# Minibinder variants against an SRPBCC family protein

Target, an SRPBCC family protein from the Terrabacteria group: MFIRITEKIEASPEVVWNAISDIQTHVEWMADASDIRITSEQTEGIGVTFDCDTKVGPLKTTDKMQITEWTPNQTLTIRHKGLVEGTGSFILEKNSDGKTLFIWEEKLDFPLLFGGRVTEFFAKPVLIKIWKKNLFRLKHLVETSERS

Starting minibinder, 78 residues: SKRERDKALDAQYLRNFREFMPSASRGLEEAIGAGDDELARHIATTMKMASKLTLAFLELIVDGLENGYQPDADVEDN

Backbone model:
């Protein structure tokens, strides 16, 4: 399953990067993340590992996360293992007005033990709604800190 | 418009639910009546997962109505 969501954020890529590169603050804008605990000694860059407690309705999981791409102001990629395995990327593109096109790409693999394609069929629209809410909260967080 | 696409997403979920759950419910009733425990377990497990996702969907609907926000993000299906 592949999902790509885009959002224009009225801030520079550097400002957006500062907001998303602090992994522990993701709980402030990700509605489905309740706790994040860094498990590696390093806190930045490729090879950072962390646990993420995720809730989607009554579904709860702890996902094991690893940063696999880290290009400041451009790309943050996280591989995750848990109830659903996958890779998520935050991609920042600078628009002609100097603001950011935020791109969230996610590739997920649903195991057949969870109903396979039937579960994907129901999960995809739910995940899209949650991630649109997350991007709305990120946009608001970043843009209000720029205005004040 | 993004608002019309958001309504289309919700309608798609509700259509999926209406198409799946009645037939799955009939299939579960038939499997129980036949004593086919493996098929009954599979159907019930699939319905259970769909029901949990439906609860998540409904929680998101209620939240949007109570807080009045309108997400603006674009979605590309592939």
């Amino acid at each position: 399953m592949f999902i790509r969501i885009t959002e224009k954020i009225e801030a520079s890529p550097e400002v957006v990067w500062n907001a998303i590169s602090d992994i522990q603050t993701h709980v402030e804008w990700m509605a489905d993340a309740s706790d994040i605990r860094i498990t590696s000694e390093q806190t930045e860059g490729i090879g950072v590992t962390f646990d993420c407690d995720t809730k989607v309705g009554p579904l709860k999981t702890t996902d094991k996360m690893q940063i696999t791409e880290w290009t400041p102001n451009q790309t943050l990629t996280i591989r995750h293992k848990g109830l659903v395995e996958g890779t998520g990327s935050f991609i920042l593109e600078k628009n002609s007005d100097g603001k950011t096109l935020f791109i969230w790409e996610e590739k997920l693999d649903f195991p057949l033990l969870f109903g396979g394609r039937v579960t994907e069929f129901f999960a995809k629209p739910v995940l899209i709604k949650i991630w649109k809410k997350n991007l709305f909260r990120l946009k608001h967080l970043v843009e209000t800190s720029e205005r004040s | 418009s993004k608002r019309e696409r958001d309504k289309a997403l919700d309608a798609q979920y509700l259509r999926n639910f209406r198409e799946f759950m009645p037939s799955a419910s009939r299939g579960l009733e038939e499997a129980i009546g036949a004593g086919d425990d493996e098929l009954a377990r599979h159907i019930a497990t699939t319905m259970k997962m769909a029901s949990k996702l439906t609860l998540a969907f409904l929680e998101l609907i209620v939240d949007g109505l109570e807080n009045g926000y309108q997400p603006d993000a674009d979605v590309e299906d592939n």

The site centres on a helical stretch of the target, where hydrophobic Val118, Phe122, Pro125 and Val126 lead toward Lys129, Lys132 and Lys133. Two binder helices cover this surface, and the second also reaches target Val56, Pro58 and Leu59. The binder then runs through a loop into a short strand that pairs with the target strand carrying Arg4, Thr6 and Glu7.

All structures and binding outcomes here come from computation, not from measurement. Edits are always to the binder, and each design is built on the running best and compared with it.

## 1. Asp10Gln + Pro71Tyr + Asp72Leu + Asp74Phe

Binder Asp10, in helix 1, forms a salt bridge with target Lys129. In the loop, Pro71 touches target Lys132 and Asp72 sits near the like-charged target Glu7, while strand residue Asp74 pairs its backbone with target Thr6.

The predicted outcome is a large loss of affinity, so the start remains the running best. The variant has no reliably modelled position on the target. Losing the salt bridge may contribute, but the four edits cannot be separated.

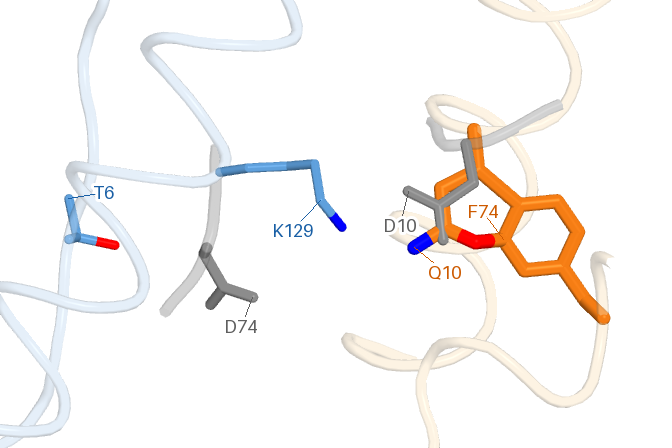
Asp74Phe and Asp10Gln laid onto the earlier pose near target Thr6 and Lys129, with old side chains gray, new ones orange and target residues blue. Each close-up shows one of several predicted models, with close polar atoms joined by dashes; the text counts only contacts that most of the models share.

## 2. Leu53Phe

Binder Leu53, in helix 2, rests against target Leu59, Phe122 and Ala123. Introducing Leu53Phe greatly raises predicted affinity, and this becomes the running best.

The ring keeps those partners and adds target Val56, Phe110, Thr119 and Val126. Elsewhere, binder Thr45 picks up target Phe114, and binder Leu9 leaves target Pro125 and Ile128. Phenylalanine probably fills a hydrophobic pocket that leucine only partly occupies.

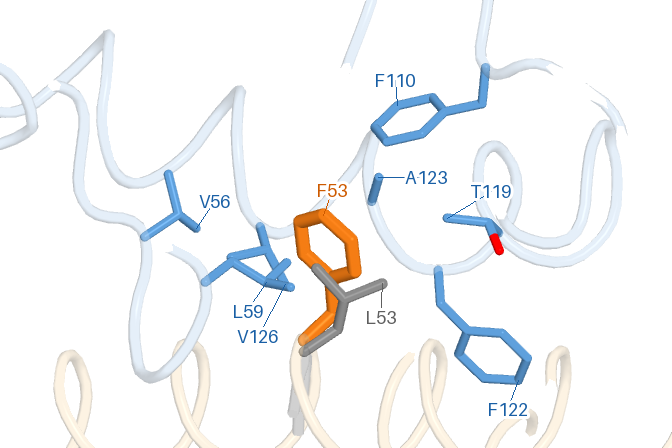
Leu53Phe among target Val56, Leu59, Phe110, Thr119, Phe122, Ala123 and Val126.

## 3. Asp74Glu

In the running best, the binder's strand residue Asp74 has no lasting contact with the target. What Asp74Glu does, basically, is leave predicted binding as it was, and it is not kept.

Glu74 makes a backbone hydrogen bond with target Thr6. That bond does not use the side chain, which may be why a longer acid adds little.

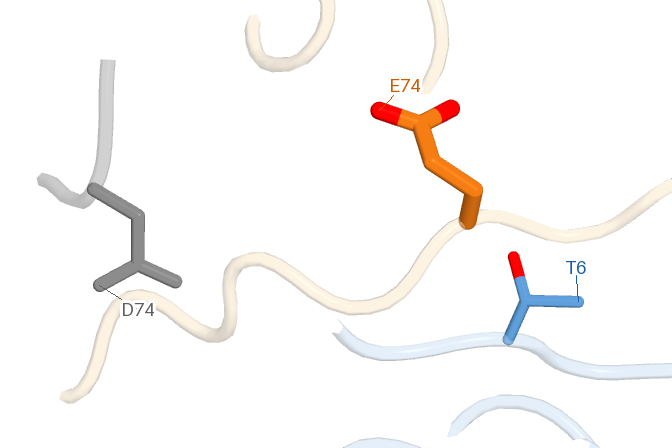
Asp74Glu beside target Thr6, with the old binder laid onto the new pose.

## 4. Asp6Gln + Phe57Met + Asp72Thr + Asp74Glu

Binder Asp6, in helix 1, forms a salt bridge with target Lys132, and Phe57, in helix 2, leans on target Lys129. Binder Asp72 and Asp74 have no consistent partners. The prediction for this set is a gain of affinity, and all four edits carry forward.

Gln6 hydrogen-bonds to target Lys132, Thr72 to target Glu7, and the Glu74 backbone to target Thr6. Met57 reaches target Pro125 and Val126 as well as Lys129, while binder Tyr13 gains a hydrogen bond to the backbone of target Phe122. Flexible methionine may fit the helix better, and threonine may suit an acidic neighbour, but no single edit can take the credit.

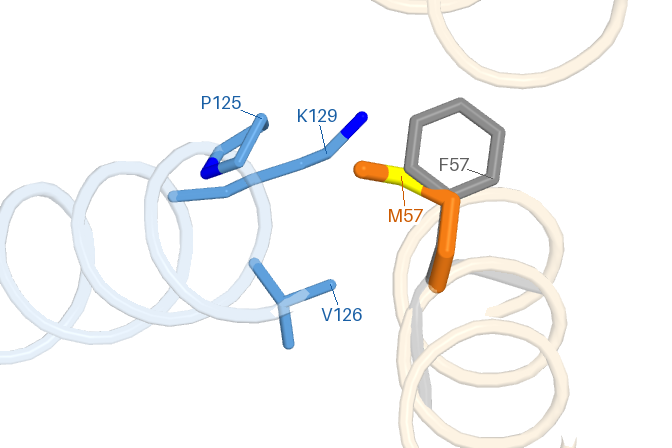
Phe57Met with target Pro125, Val126 and Lys129.

## 5. Tyr13Leu + Lys52Ile + Phe53Leu + Pro71Glu

Binder Tyr13, in helix 1, covers target Phe122, Pro125 and Val126 and makes that backbone hydrogen bond. Lys52, in helix 2, lies on target Pro58 and Leu59, Phe53 fills the pocket, and Pro71 touches target Lys132. Introducing these edits sharply lowers predicted affinity, so design 4 stays.

Leu13 keeps the packing but loses the hydrogen bond, Ile52 loses target Leu59, and Glu71 still touches target Lys132. Leu53 retains only target Phe122 and Ala123. Given design 2, the underfilled pocket is a likely contributor, though the other edits may also cost something.

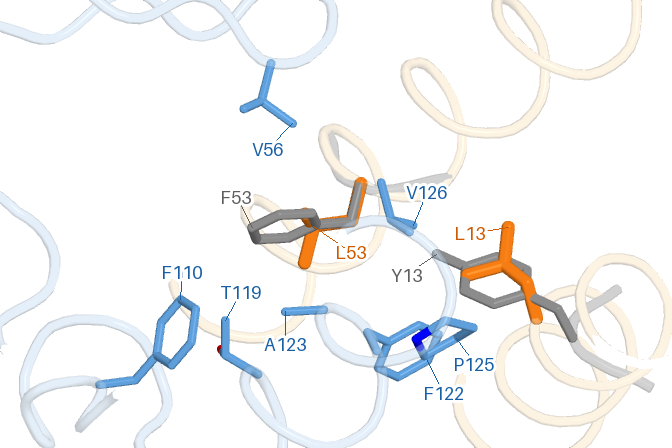
Phe53Leu and Tyr13Leu with target Val56, Phe110, Thr119, Phe122, Ala123, Pro125 and Val126.

## 6. Lys52Met

Binder Lys52 lies across target Pro58 and Leu59. Basically, Lys52Met leaves modelled binding where it was, and design 4 remains the running best.

Methionine touches the same pair, suggesting that lysine's hydrocarbon stem matters more here than its charge. A few contacts disappear elsewhere, including the hydrogen bond from binder Tyr13, without evident cost.

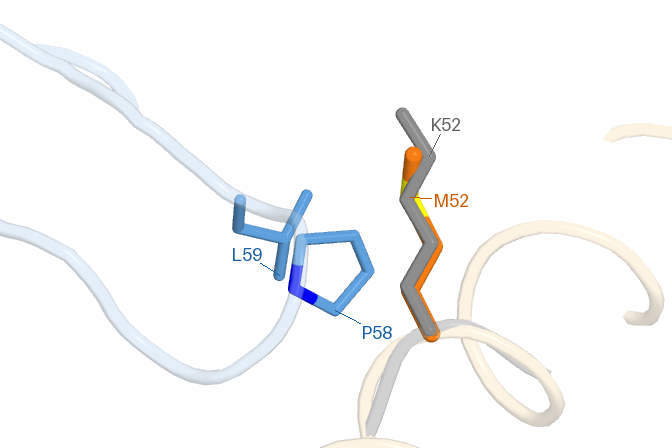
Lys52Met against target Pro58 and Leu59.

## 7. Gly64Asp

Binder Gly64, late in helix 2, makes no regular contact with the target. The predicted outcome for Gly64Asp is a gain of affinity, making this the running best.

Asp64 forms salt bridges with target Lys129 and Lys133. Nearby, binder Leu60 and Pro71 gain contact with target Lys133 as Tyr69 loosens from it, and binder Gln70 meets target Phe136. The likely benefit is a negative charge placed within reach of two lysines.

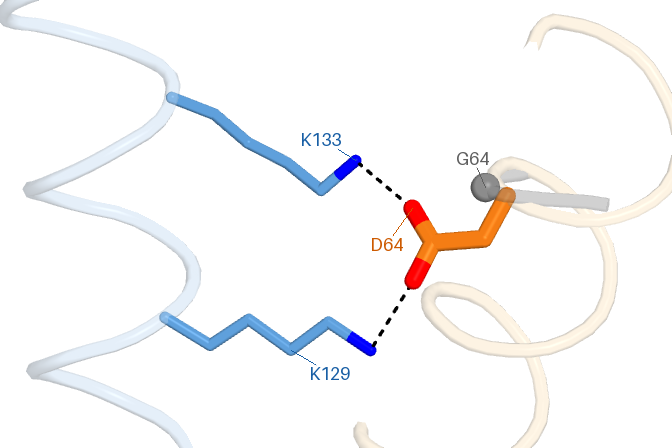
Gly64Asp with target Lys129 and Lys133.

## 8. Arg41Leu

Binder Arg41, in helix 2, has no stable partner on the target. Introducing Arg41Leu keeps predicted affinity about the same, so design 7 stays.

Leucine finds no partner either, probably because this position lies too far out for it to reach.

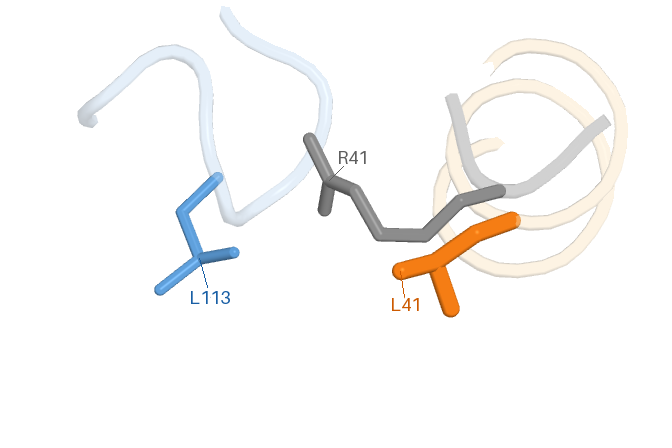
Arg41Leu shown with target Leu113.

## 9. Tyr69Trp

Binder Tyr69, in the loop, only grazes target Lys129, Lys132 and Lys133. What Tyr69Trp does is leave expected binding essentially unchanged, and it is set aside.

Tryptophan settles against all three lysines, and binder Pro71 gains target Phe136. The contacts do not explain why this extra packing brings no gain.

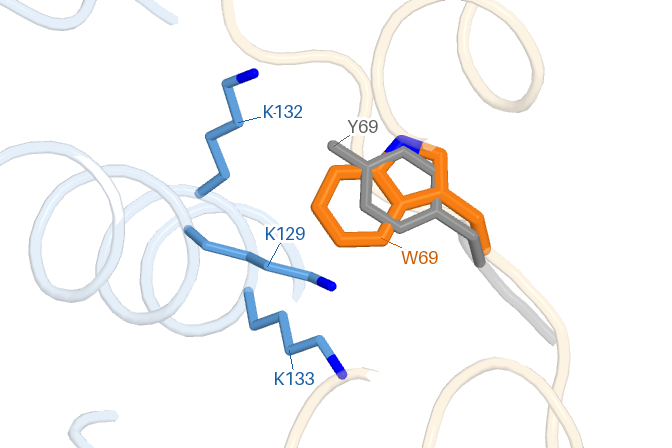
Tyr69Trp beside target Lys129, Lys132 and Lys133.

## 10. Leu60Lys + Ile61Leu + Thr72Lys + Glu74Ile

In helix 2, binder Leu60 contacts target Lys129, Ile130 and Lys133, while Ile61 just brushes target Lys129. Thr72 hydrogen-bonds to target Glu7, and Glu74 pairs with target Thr6. The prediction is a large loss of affinity, leaving design 7 in place.

No trustworthy bound arrangement emerges, so the new contacts are unknown. Lys60 would put a positive charge among the target's lysines, a plausible problem that this combination does not isolate.

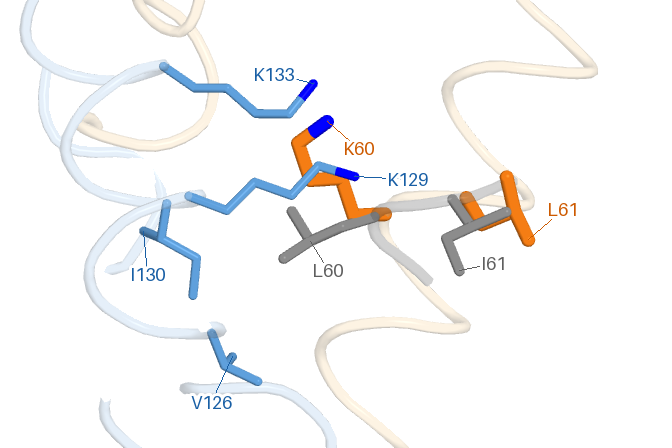
Leu60Lys and Ile61Leu laid onto the earlier pose, with target Val126, Lys129, Ile130 and Lys133.

## 11. Pro71Met

The binder's loop residue Pro71 sits against target Lys132 and Lys133. Introducing Pro71Met leaves computed affinity about level, and proline stays.

Methionine keeps both partners and adds target Lys129. Contact with flexible lysines may be worth little, or a looser loop may offset it.

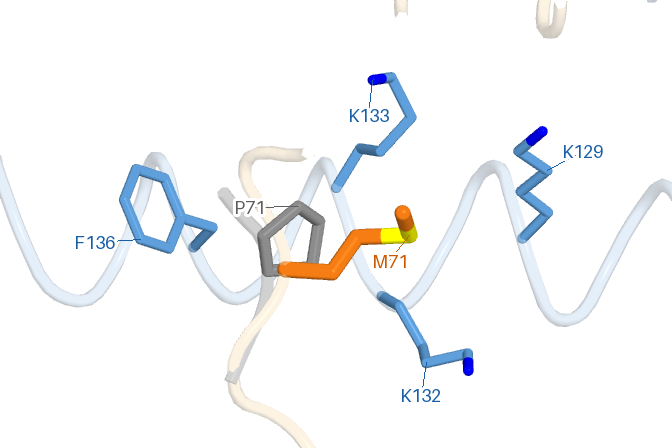
Pro71Met with target Lys129, Lys132, Lys133 and Phe136.

## 12. Thr46Phe

Binder Thr46, in helix 2, touches target Val118. In effect, Thr46Phe leaves predicted binding as it was, and it is not carried forward.

The ring keeps that contact and adds target Gly115. It presumably lies along the surface, burying less than a ring in a pocket would.

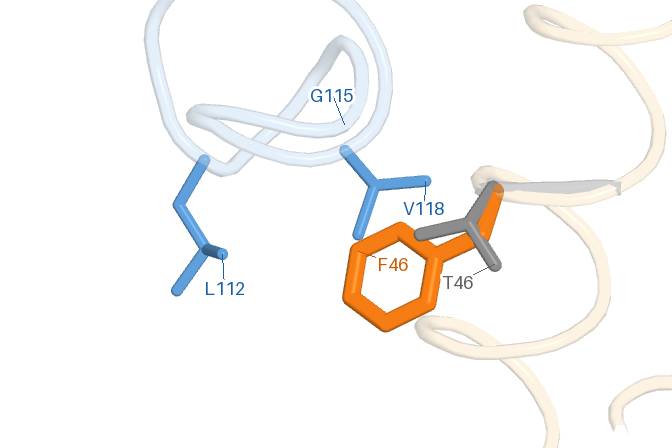
Thr46Phe near target Leu112, Gly115 and Val118.

## 13. Phe20Ile

Binder Phe20, in helix 1, meets target Val118 and Phe122. The predicted outcome for Phe20Ile is no real change in affinity, so design 7 stays.

Isoleucine holds target Phe122 but loses Val118, suggesting that a smaller hydrophobic side chain is enough here.

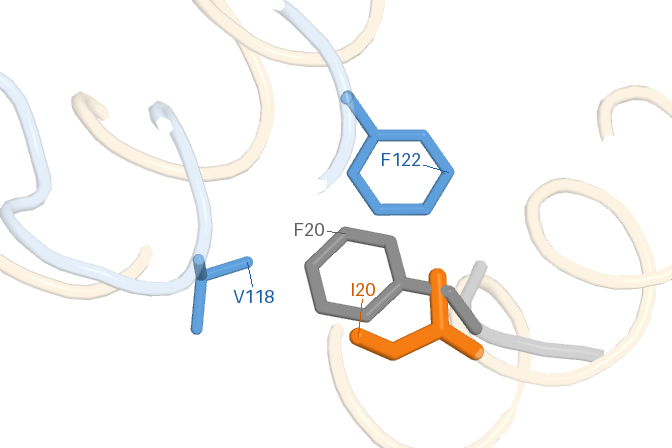
Phe20Ile with target Val118 and Phe122.

## 14. Lys52Leu

Binder Lys52 still rests on the target loop at Pro58 and Leu59. Introducing Lys52Leu roughly preserves predicted affinity, and lysine is retained.

Leucine covers both residues, as methionine does in design 6. This again points to a need for nonpolar contact that several side chains can meet.

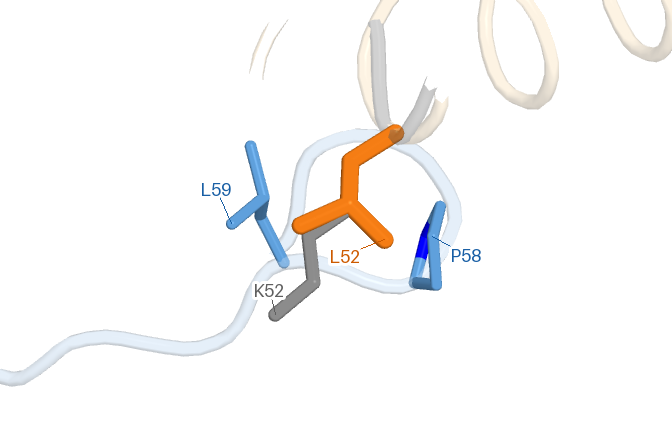
Lys52Leu against target Pro58 and Leu59.

## 15. Gln6Trp

Binder Gln6, in helix 1, touches target Lys129 and hydrogen-bonds to target Lys132. What Gln6Trp does, basically, is reduce predicted binding, so glutamine stays.

Tryptophan contacts both lysines but loses the hydrogen bond. Binder Gln70 also leaves target Phe136, and binder Pro71 leaves target Lys132 and Lys133. The bulky ring may be displacing the loop as well as removing a polar contact.

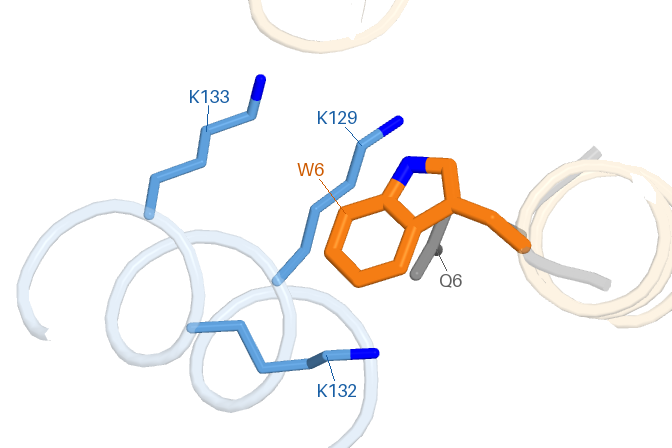
Gln6Trp with target Lys129, Lys132 and Lys133.

## 16. Gln6Asp + Asn16Trp + Met57Val + Glu74Leu

Binder Gln6 engages target Lys129 and Lys132, and Asn16, also in helix 1, touches target Phe121. Met57 covers target Pro125 and Val126, while Glu74 pairs with target Thr6. The predicted result is a large loss of affinity, and none of the edits is kept.

Asp6 forms a salt bridge with target Lys132 but loses Lys129, and Val57 reaches only target Val126. Trp16 and Leu74 keep their predecessors' contacts. Short, branched valine may weaken both packing and the helix, but these modest contact changes do not clearly explain so large a drop.

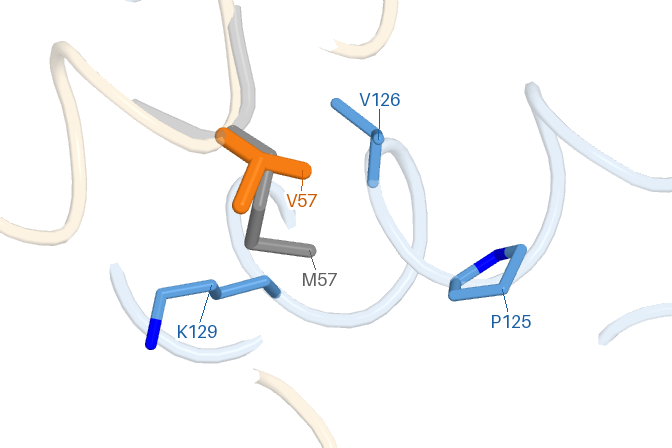
Met57Val with target Pro125, Val126 and Lys129.

## 17. Arg41Trp

Binder Arg41, in helix 2, has no persistent target contact. Introducing Arg41Trp keeps modelled affinity about the same, and arginine stays.

Tryptophan reaches target Leu113, but one peripheral contact is probably too little to matter.

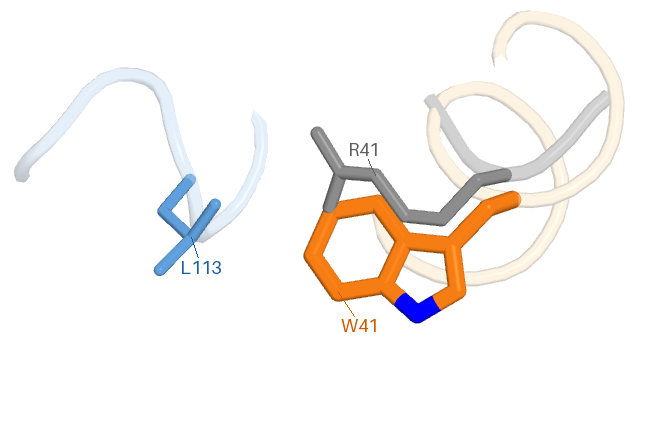
Arg41Trp beside target Leu113.

## What the target wants from a binder

Design 7 is the overall best, with far stronger predicted binding than the start. It carries Asp6Gln + Leu53Phe + Phe57Met + Gly64Asp + Asp72Thr + Asp74Glu.

Its sequence: SKRERQKALDAQYLRNFREFMPSASRGLEEAIGAGDDELARHIATTMKMASKFTLAMLELIVDDLENGYQPTAEVEDN

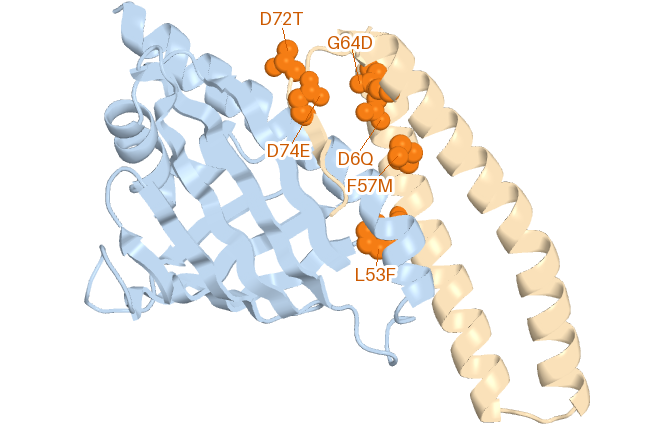
The whole final complex, with the target pale blue, the binder pale orange and side chains that differ from the start as orange spheres.

Above all, the predictions favor phenylalanine at binder position 53, filling the pocket bordered by target Val56, Leu59, Phe110, Phe122 and Val126. Binder Tyr13, Phe17, Met49, Met57 and Leu60 supply the surrounding hydrophobic surface. They also favor an acid at binder position 64, joining Asp10 and Asp63 opposite target Lys129 and Lys133.

Binder Gln6 and Thr72 provide hydrogen bonds, though their gain is seen only together with Met57 and Glu74. Binder positions 74 and 76 pair with the target strand through their backbones. Position 52 accepts lysine, methionine or leucine, and position 20 accepts phenylalanine or isoleucine.

Larger hydrophobic groups at binder positions 41, 46, 69 and 71 bring no predicted benefit. The predictions argue against shrinking Phe53 to leucine or placing tryptophan at position 6. More tentatively, since the evidence comes from combined edits, they discourage removing the acid at 10, placing valine at 57, or adding a positive charge at 60.